The target was a bacterial phage-related protein: MGDSRKRLKEFPKDVQVTMGGALMIAQYGGMADNVKPLKGFGSGVFEIVDRYDKNAYRLVYAVQIGEQIYVLHAFQKKSKQGISTPKADLDLIKRRYKDAQEAAKHDR

The starting binder was a nanobody, numbered sequentially along its chain: EVQLVESGGGLVQPGGSLTLSCAASGSDFSEYDMAWYRQAPGKKRELVAGIMTSGYTLYMDSVKGRFTISRDNAKNSVYLQMNSLRAEDTAVYYCAAMYIDFFVKPYWGQGTLVTVSS

Co-folded model of the target and the binder:
Amino acid sequence: MGDSRKRLKEFPKDVQVTMGGALMIAQYGGMADNVKPLKGFGSGVFEIVDRYDKNAYRLVYAVQIGEQIYVLHAFQKKSKQGISTPKADLDLIKRRYKDAQEAAKHDR
Amino acid sequence: EVQLVESGGGLVQPGGSLTLSCAASGSDFSEYDMAWYRQAPGKKRELVAGIMTSGYTLYMDSVKGRFTISRDNAKNSVYLQMNSLRAEDTAVYYCAAMYIDFFVKPYWGQGTLVTVSS
């Protein structure tokens, strides 16, 4: 949602491949090895994590909104920020999750 | 927008081989991640294999070592080589083109039927 494609295209190509592969697996209920549920969002929001060249790259998607996968956010997390998702990114994900829920109702 | 046409399906005996082809037309084929999915009667469509714009490939465990996905950007085509076929591989096989944007919406072909039967 929003700038997620732009951010994803700015990642190294190897990271883009890992993210795309995980989304392909997710289309009909699969889960890639590098995917974990995102804490605080119930059972329908997931995070793809890829570590590449000393950086952590993340893409958050939702699967239980209508029949489509919604890409909520894509971002790089630098090592100085620790291993947890920064609050600003979590707040954006929460807002975009709500927006995706509204969009799914409208698309029906 | 991309249009996809699958071909190469048919009837084959267990242990046999088939090559599926998918011809793409429309927008910039080289910008799409490509995949093969399949749907057996009464079951959900499932991923079989994928190939990224970079050439990176992935396979579901049920087909690893038997199936090979490839792409030819000059011919706007993607292929699935299927070897050592089993009865459980019987399904309609769908080519998909995926462009990641605000939501992930695959473009689908019409499907090609593969029947593995004695």

All structures and changes in binding were predicted computationally, and none was confirmed by measurement.

## I100L

Binder I100, in CDR3, lay against target L23 and hydrogen-bonded through its backbone to target R5. With I100L, the binder was predicted to bind about as tightly, and the starting sequence remained the working design. Leucine still reached L23 but lost the bond to R5, suggesting that the hydrophobic contact mattered more.

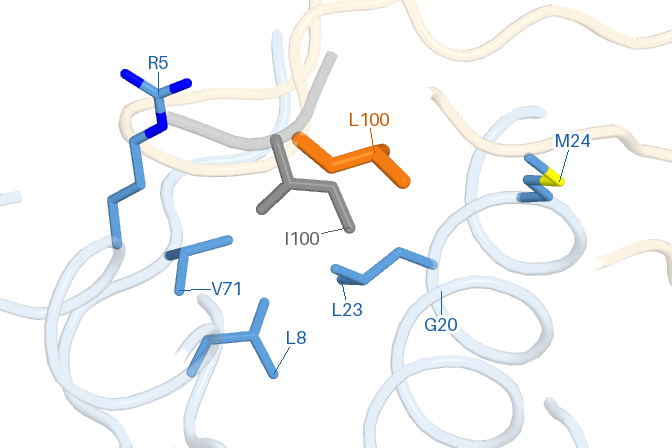
I100L near target R5, L8 and L23, with the old side chain in gray, the new one in orange and target residues in blue. Here and below, any dashes link polar atoms that lie close in one sampled model; only those that persist from model to model count as bonds in the text.

## G50R

Binder G50, in CDR2, only grazed M24 on a target helix. The G50R mutant was expected to bind less avidly than the working design and was dropped. The model gave no reliable placement with arginine, whose long, charged side chain may not have fitted so close to the helix.

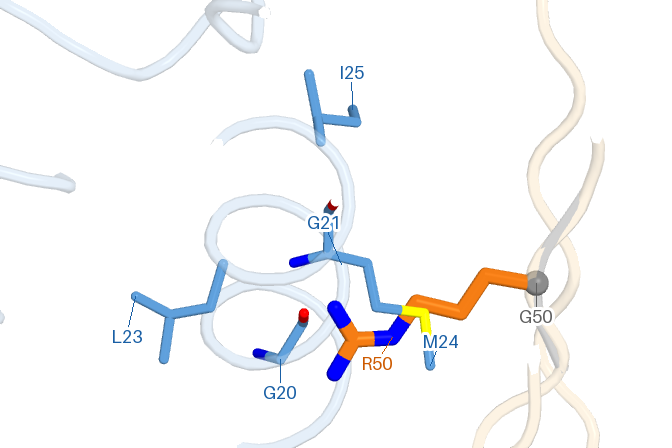
G50R superimposed on the earlier design's pose, near target G20, G21 and M24.

## S54V

Binder S54, in CDR2, had no consistent contact with the target. After S54V, the modelled complex was about as stable as before, and serine was retained. Valine also made no lasting contact, which probably explained the tolerance. Elsewhere, binder F102 gained a contact with target Y70, without evident benefit.

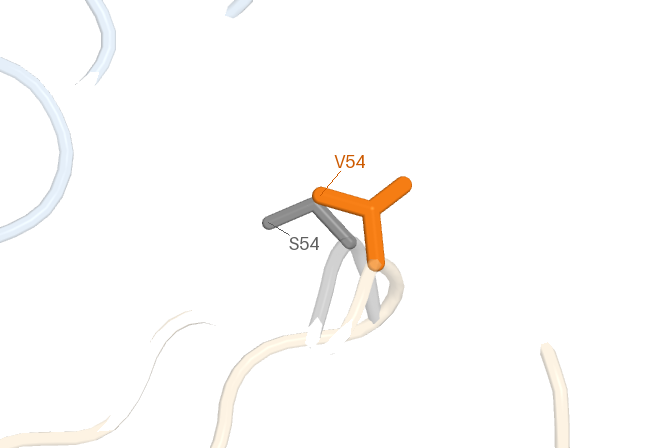
S54V, with the old binder superimposed on the new pose and no target residue close enough to draw.

## P106T

Binder P106, in CDR3, rested against target Q27. With P106T, the binder was predicted to bind more tightly, and the mutant became the working design. Threonine formed a hydrogen bond to Q27. The gain probably came from giving that amide a polar partner, which the proline ring could not provide.

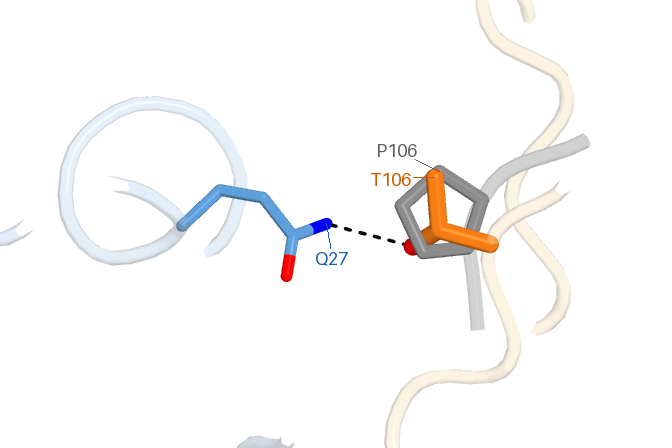
P106T beside target Q27.

## L58D

Binder L58, in CDR2, lightly touched V17, G21 and M24 along one face of a target helix. Owing to L58D, the computed complex weakened, and leucine was kept. The aspartate mutant could not be positioned with confidence. A carboxylate is costly to strip of water, and this nonpolar patch probably offered nothing in return.

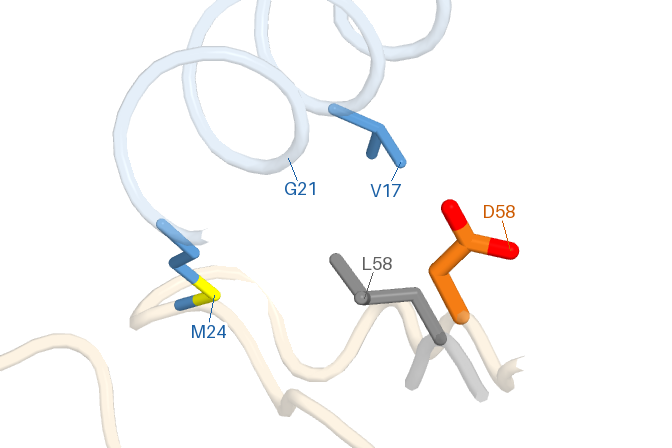
L58D near target V17, G21 and M24.

## L58W

The same binder leucine, at the edge of target V17, G21 and M24, was next changed to tryptophan. The L58W mutant was expected to bind less avidly than the working design and was set aside. Tryptophan only brushed target V17 and I25, while binder M60 lost its contact with I25. The large ring may have displaced a neighbour without fitting closely itself.

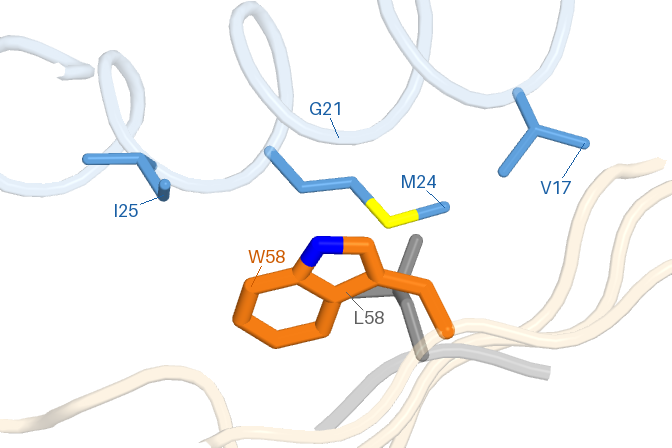
L58W near target V17, G21, M24 and I25.

## Y99P

Binder Y99, in CDR3, lay against target R5 and hydrogen-bonded to it. With Y99P, predicted binding was weaker, and tyrosine stayed. Proline made no stable target contact. Although binder I100 gained packing against R5, binder A35, I100 and F102 lost their contacts with target M24, L23 and M1, respectively. Besides removing the aromatic ring, proline probably distorted the loop by restricting its backbone.

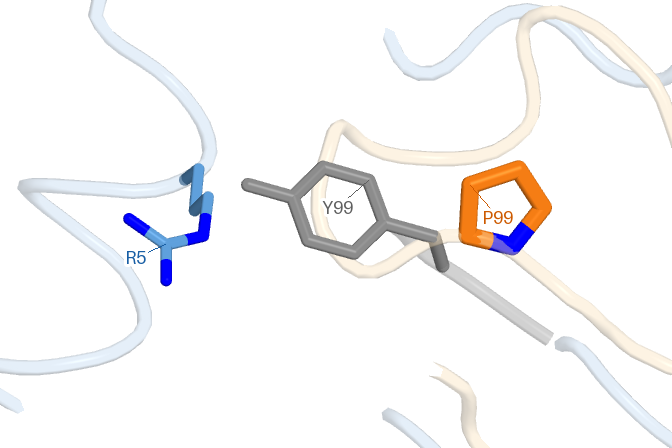
Y99P beside target R5.

## V104R

Binder V104, in CDR3, contacted target L23 and I69 and formed a main-chain hydrogen bond with I69, a strand residue. The V104R mutant was expected to bind less avidly than the working design and was discarded. Arginine preserved those interactions, but the main-chain bond between binder F102 and target V71 disappeared as binder I100 came against V71. Accommodating a long, charged residue at this hydrophobic site may have strained the pairing of CDR3 with the strand.

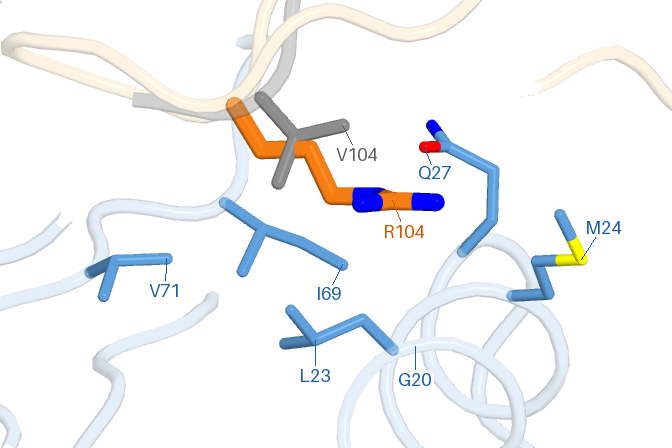
V104R among target L23, Q27, I69 and V71.

## Y56F

Binder Y56, in CDR2, leaned on target V17. After Y56F, the modelled complex held together about as before, and the mutation was not adopted. Phenylalanine maintained the V17 contact, implying that the tyrosine hydroxyl contributed little.

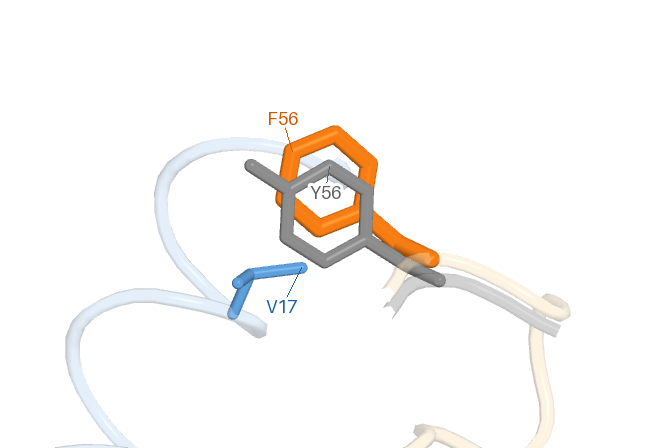
Y56F beside target V17.

## I100Q

Binder I100, with its side chain on target L23 and its backbone bonded to target R5, was changed to glutamine. With I100Q, the binder was predicted to bind less tightly, so isoleucine remained. Glutamine kept the R5 bond but lost L23, the reverse of leucine. Together, the two mutants suggested that nonpolar packing was this position's main contribution.

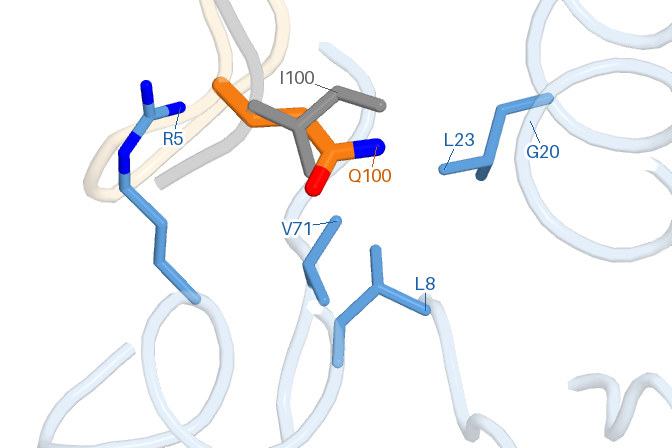
I100Q near target R5, L8 and L23.

## Y99F

Binder Y99, which both packed against and hydrogen-bonded to target R5, was changed to phenylalanine. The Y99F mutant was expected to bind about as well as the working design, which was left unchanged. The ring stayed against R5 without the hydrogen bond. Taken with Y99P, this pointed to ring packing and loop shape as more important than the hydroxyl.

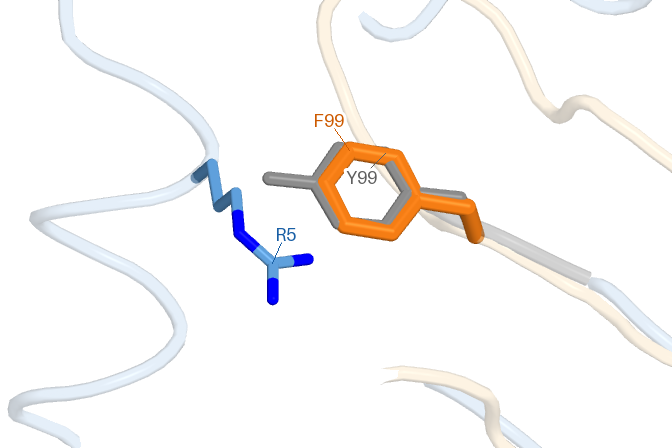
Y99F beside target R5.

## L58A

Binder L58, in loose contact with target V17, G21 and M24, was shortened to alanine. Owing to L58A, the computed complex weakened, and the mutation was rejected. Alanine had no consistent target contact, and binder M52 and M60 lost their hold on target V17 and I25, respectively. Leucine thus seemed to support the surrounding packing in a way that small, charged or very bulky replacements could not.

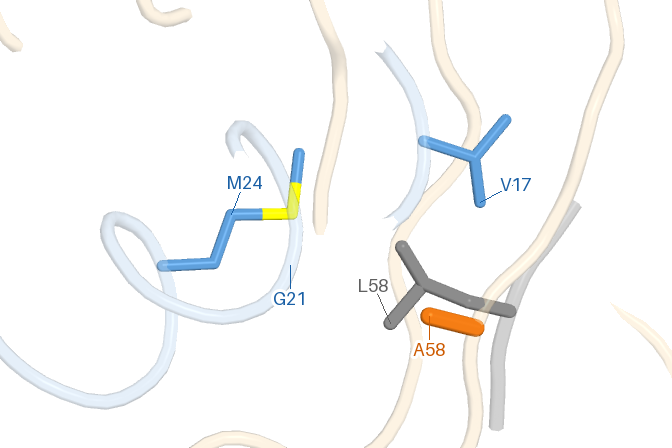
L58A near target V17, G21 and M24.

## M34V

Binder M34, in CDR1, made only marginal contact with target M24. With M34V, predicted binding was about as tight, and methionine was kept. Valine was similarly peripheral to M24, so this side chain probably had little part in the interface.

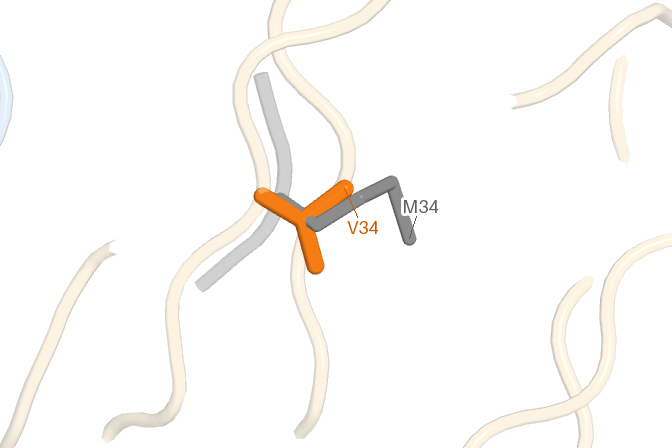
M34V, with no target residue close enough to draw.

## Y56G

Binder Y56, whose side chain met target V17, was changed to glycine. The Y56G mutant was expected to bind more avidly than the working design, and the mutation was carried forward with P106T. Glycine scarcely reached V17, but binder E31 in CDR1 gained a backbone hydrogen bond to target R5. The local contacts did not explain the gain. Removing the ring, which Y56F had preserved, may have let the loops settle differently.

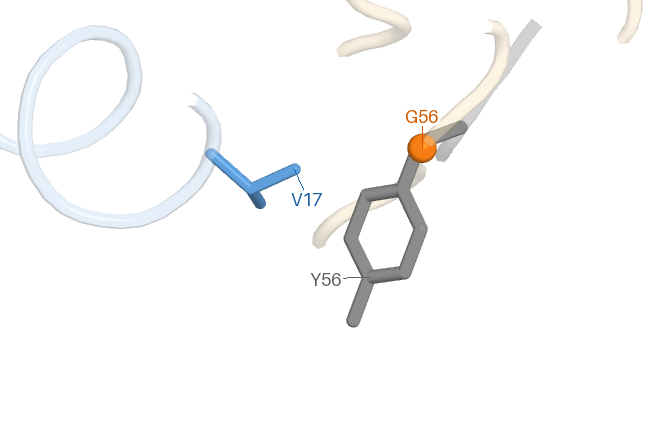
Y56G beside target V17.

## F103V

Binder F103, in CDR3, lay across target strand residues Q68 and Y70. Owing to F103V, the modelled complex strengthened, and the working design became Y56G/F103V/P106T. Valine touched the same residues, so the contacts gave no clear reason. Its β-branched side chain favors an extended backbone and may have steadied the segment paired with the target strand.

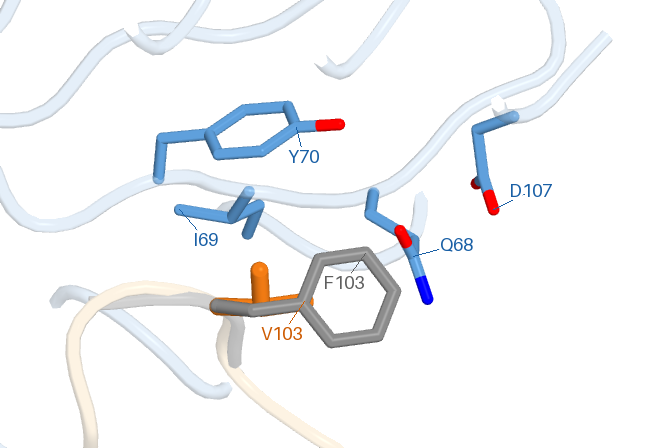
F103V near target Q68, I69 and Y70.

## A35V

Binder A35, in CDR1, sat against target M24. With A35V, the binder was predicted to bind about as tightly, and alanine was retained. Valine still met M24, and binder L58 and D101 gained contacts with target M24 and R5, respectively. However, binder M52 lost target M24, and binder M98 lost target G20 and L23. The added bulk appeared to redistribute packing without improving it.

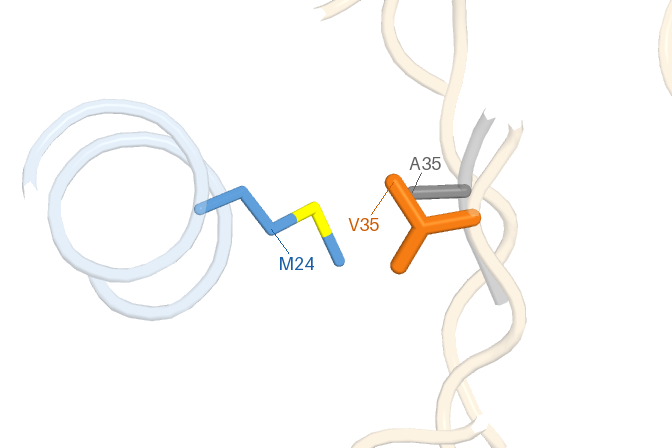
A35V beside target M24.

## L58I

In the working design, binder L58 now packed against target V17 and G21. The L58I mutant was expected to bind about equally well and was not taken forward. Isoleucine retained G21 but not V17. Its tolerance, unlike that of aspartate, tryptophan or alanine, suggested a preference for a medium-sized aliphatic side chain.

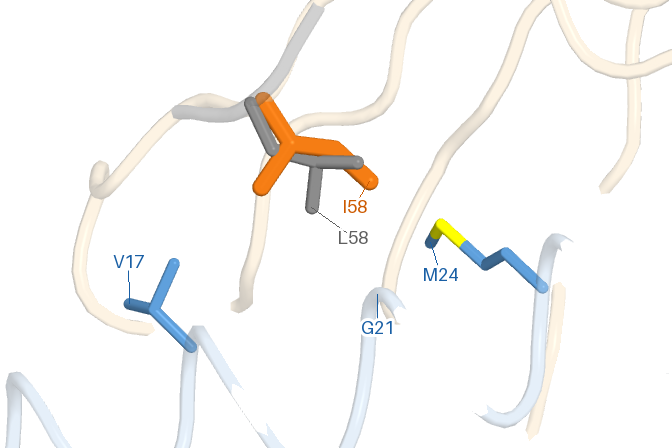
L58I near target V17, G21 and M24.

## T106N

Binder T106, in CDR3, hydrogen-bonded to target Q27. After T106N, the computed complex remained about as stable, and threonine stayed. Asparagine also bonded to Q27, although binder Y37 lost its packing against that residue. Either a hydroxyl or an amide therefore seemed able to supply the polar interaction that proline lacked.

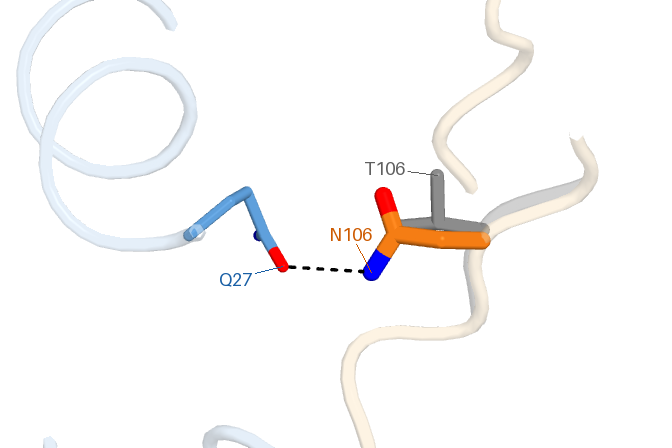
T106N beside target Q27.

## Final design and target preferences

The best design was Y56G/F103V/P106T, which had a confidently modelled interface and was predicted to bind far better than the starting nanobody.

Its sequence was: EVQLVESGGGLVQPGGSLTLSCAASGSDFSEYDMAWYRQAPGKKRELVAGIMTSGGTLYMDSVKGRFTISRDNAKNSVYLQMNSLRAEDTAVYYCAAMYIDFVVKTYWGQGTLVTVSS

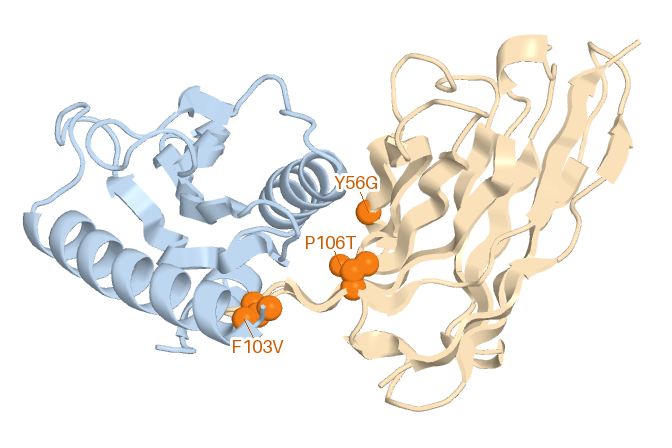
The final complex, with the target in pale blue, the binder in pale orange and side chains that differ from the start as orange spheres.

The predictions favored a binder that covered the target's helical surface from V17 to Y28 with largely nonpolar side chains. Binder A35, Y37, L47, M52 and M98 surrounded target M24, while framework residues Y37, R45 and W108 met target Y28. Alongside this patch, the backbones of binder F102 and V104 paired with target strand residues V71 and I69, and binder E31, Y99 and I100 engaged target R5.

At individual binder positions, the predictions favored medium-sized aliphatic residues at 58 and 100, an aromatic ring at 99 and a hydrogen-bonding partner for target Q27 at 106. They also preferred glycine at 56 and valine at 103 to the aromatic residues tested there, so more bulk did not necessarily help. They disfavored arginine at 50 or 104, a charged, small or very bulky residue at 58, proline at 99 and polar glutamine at 100.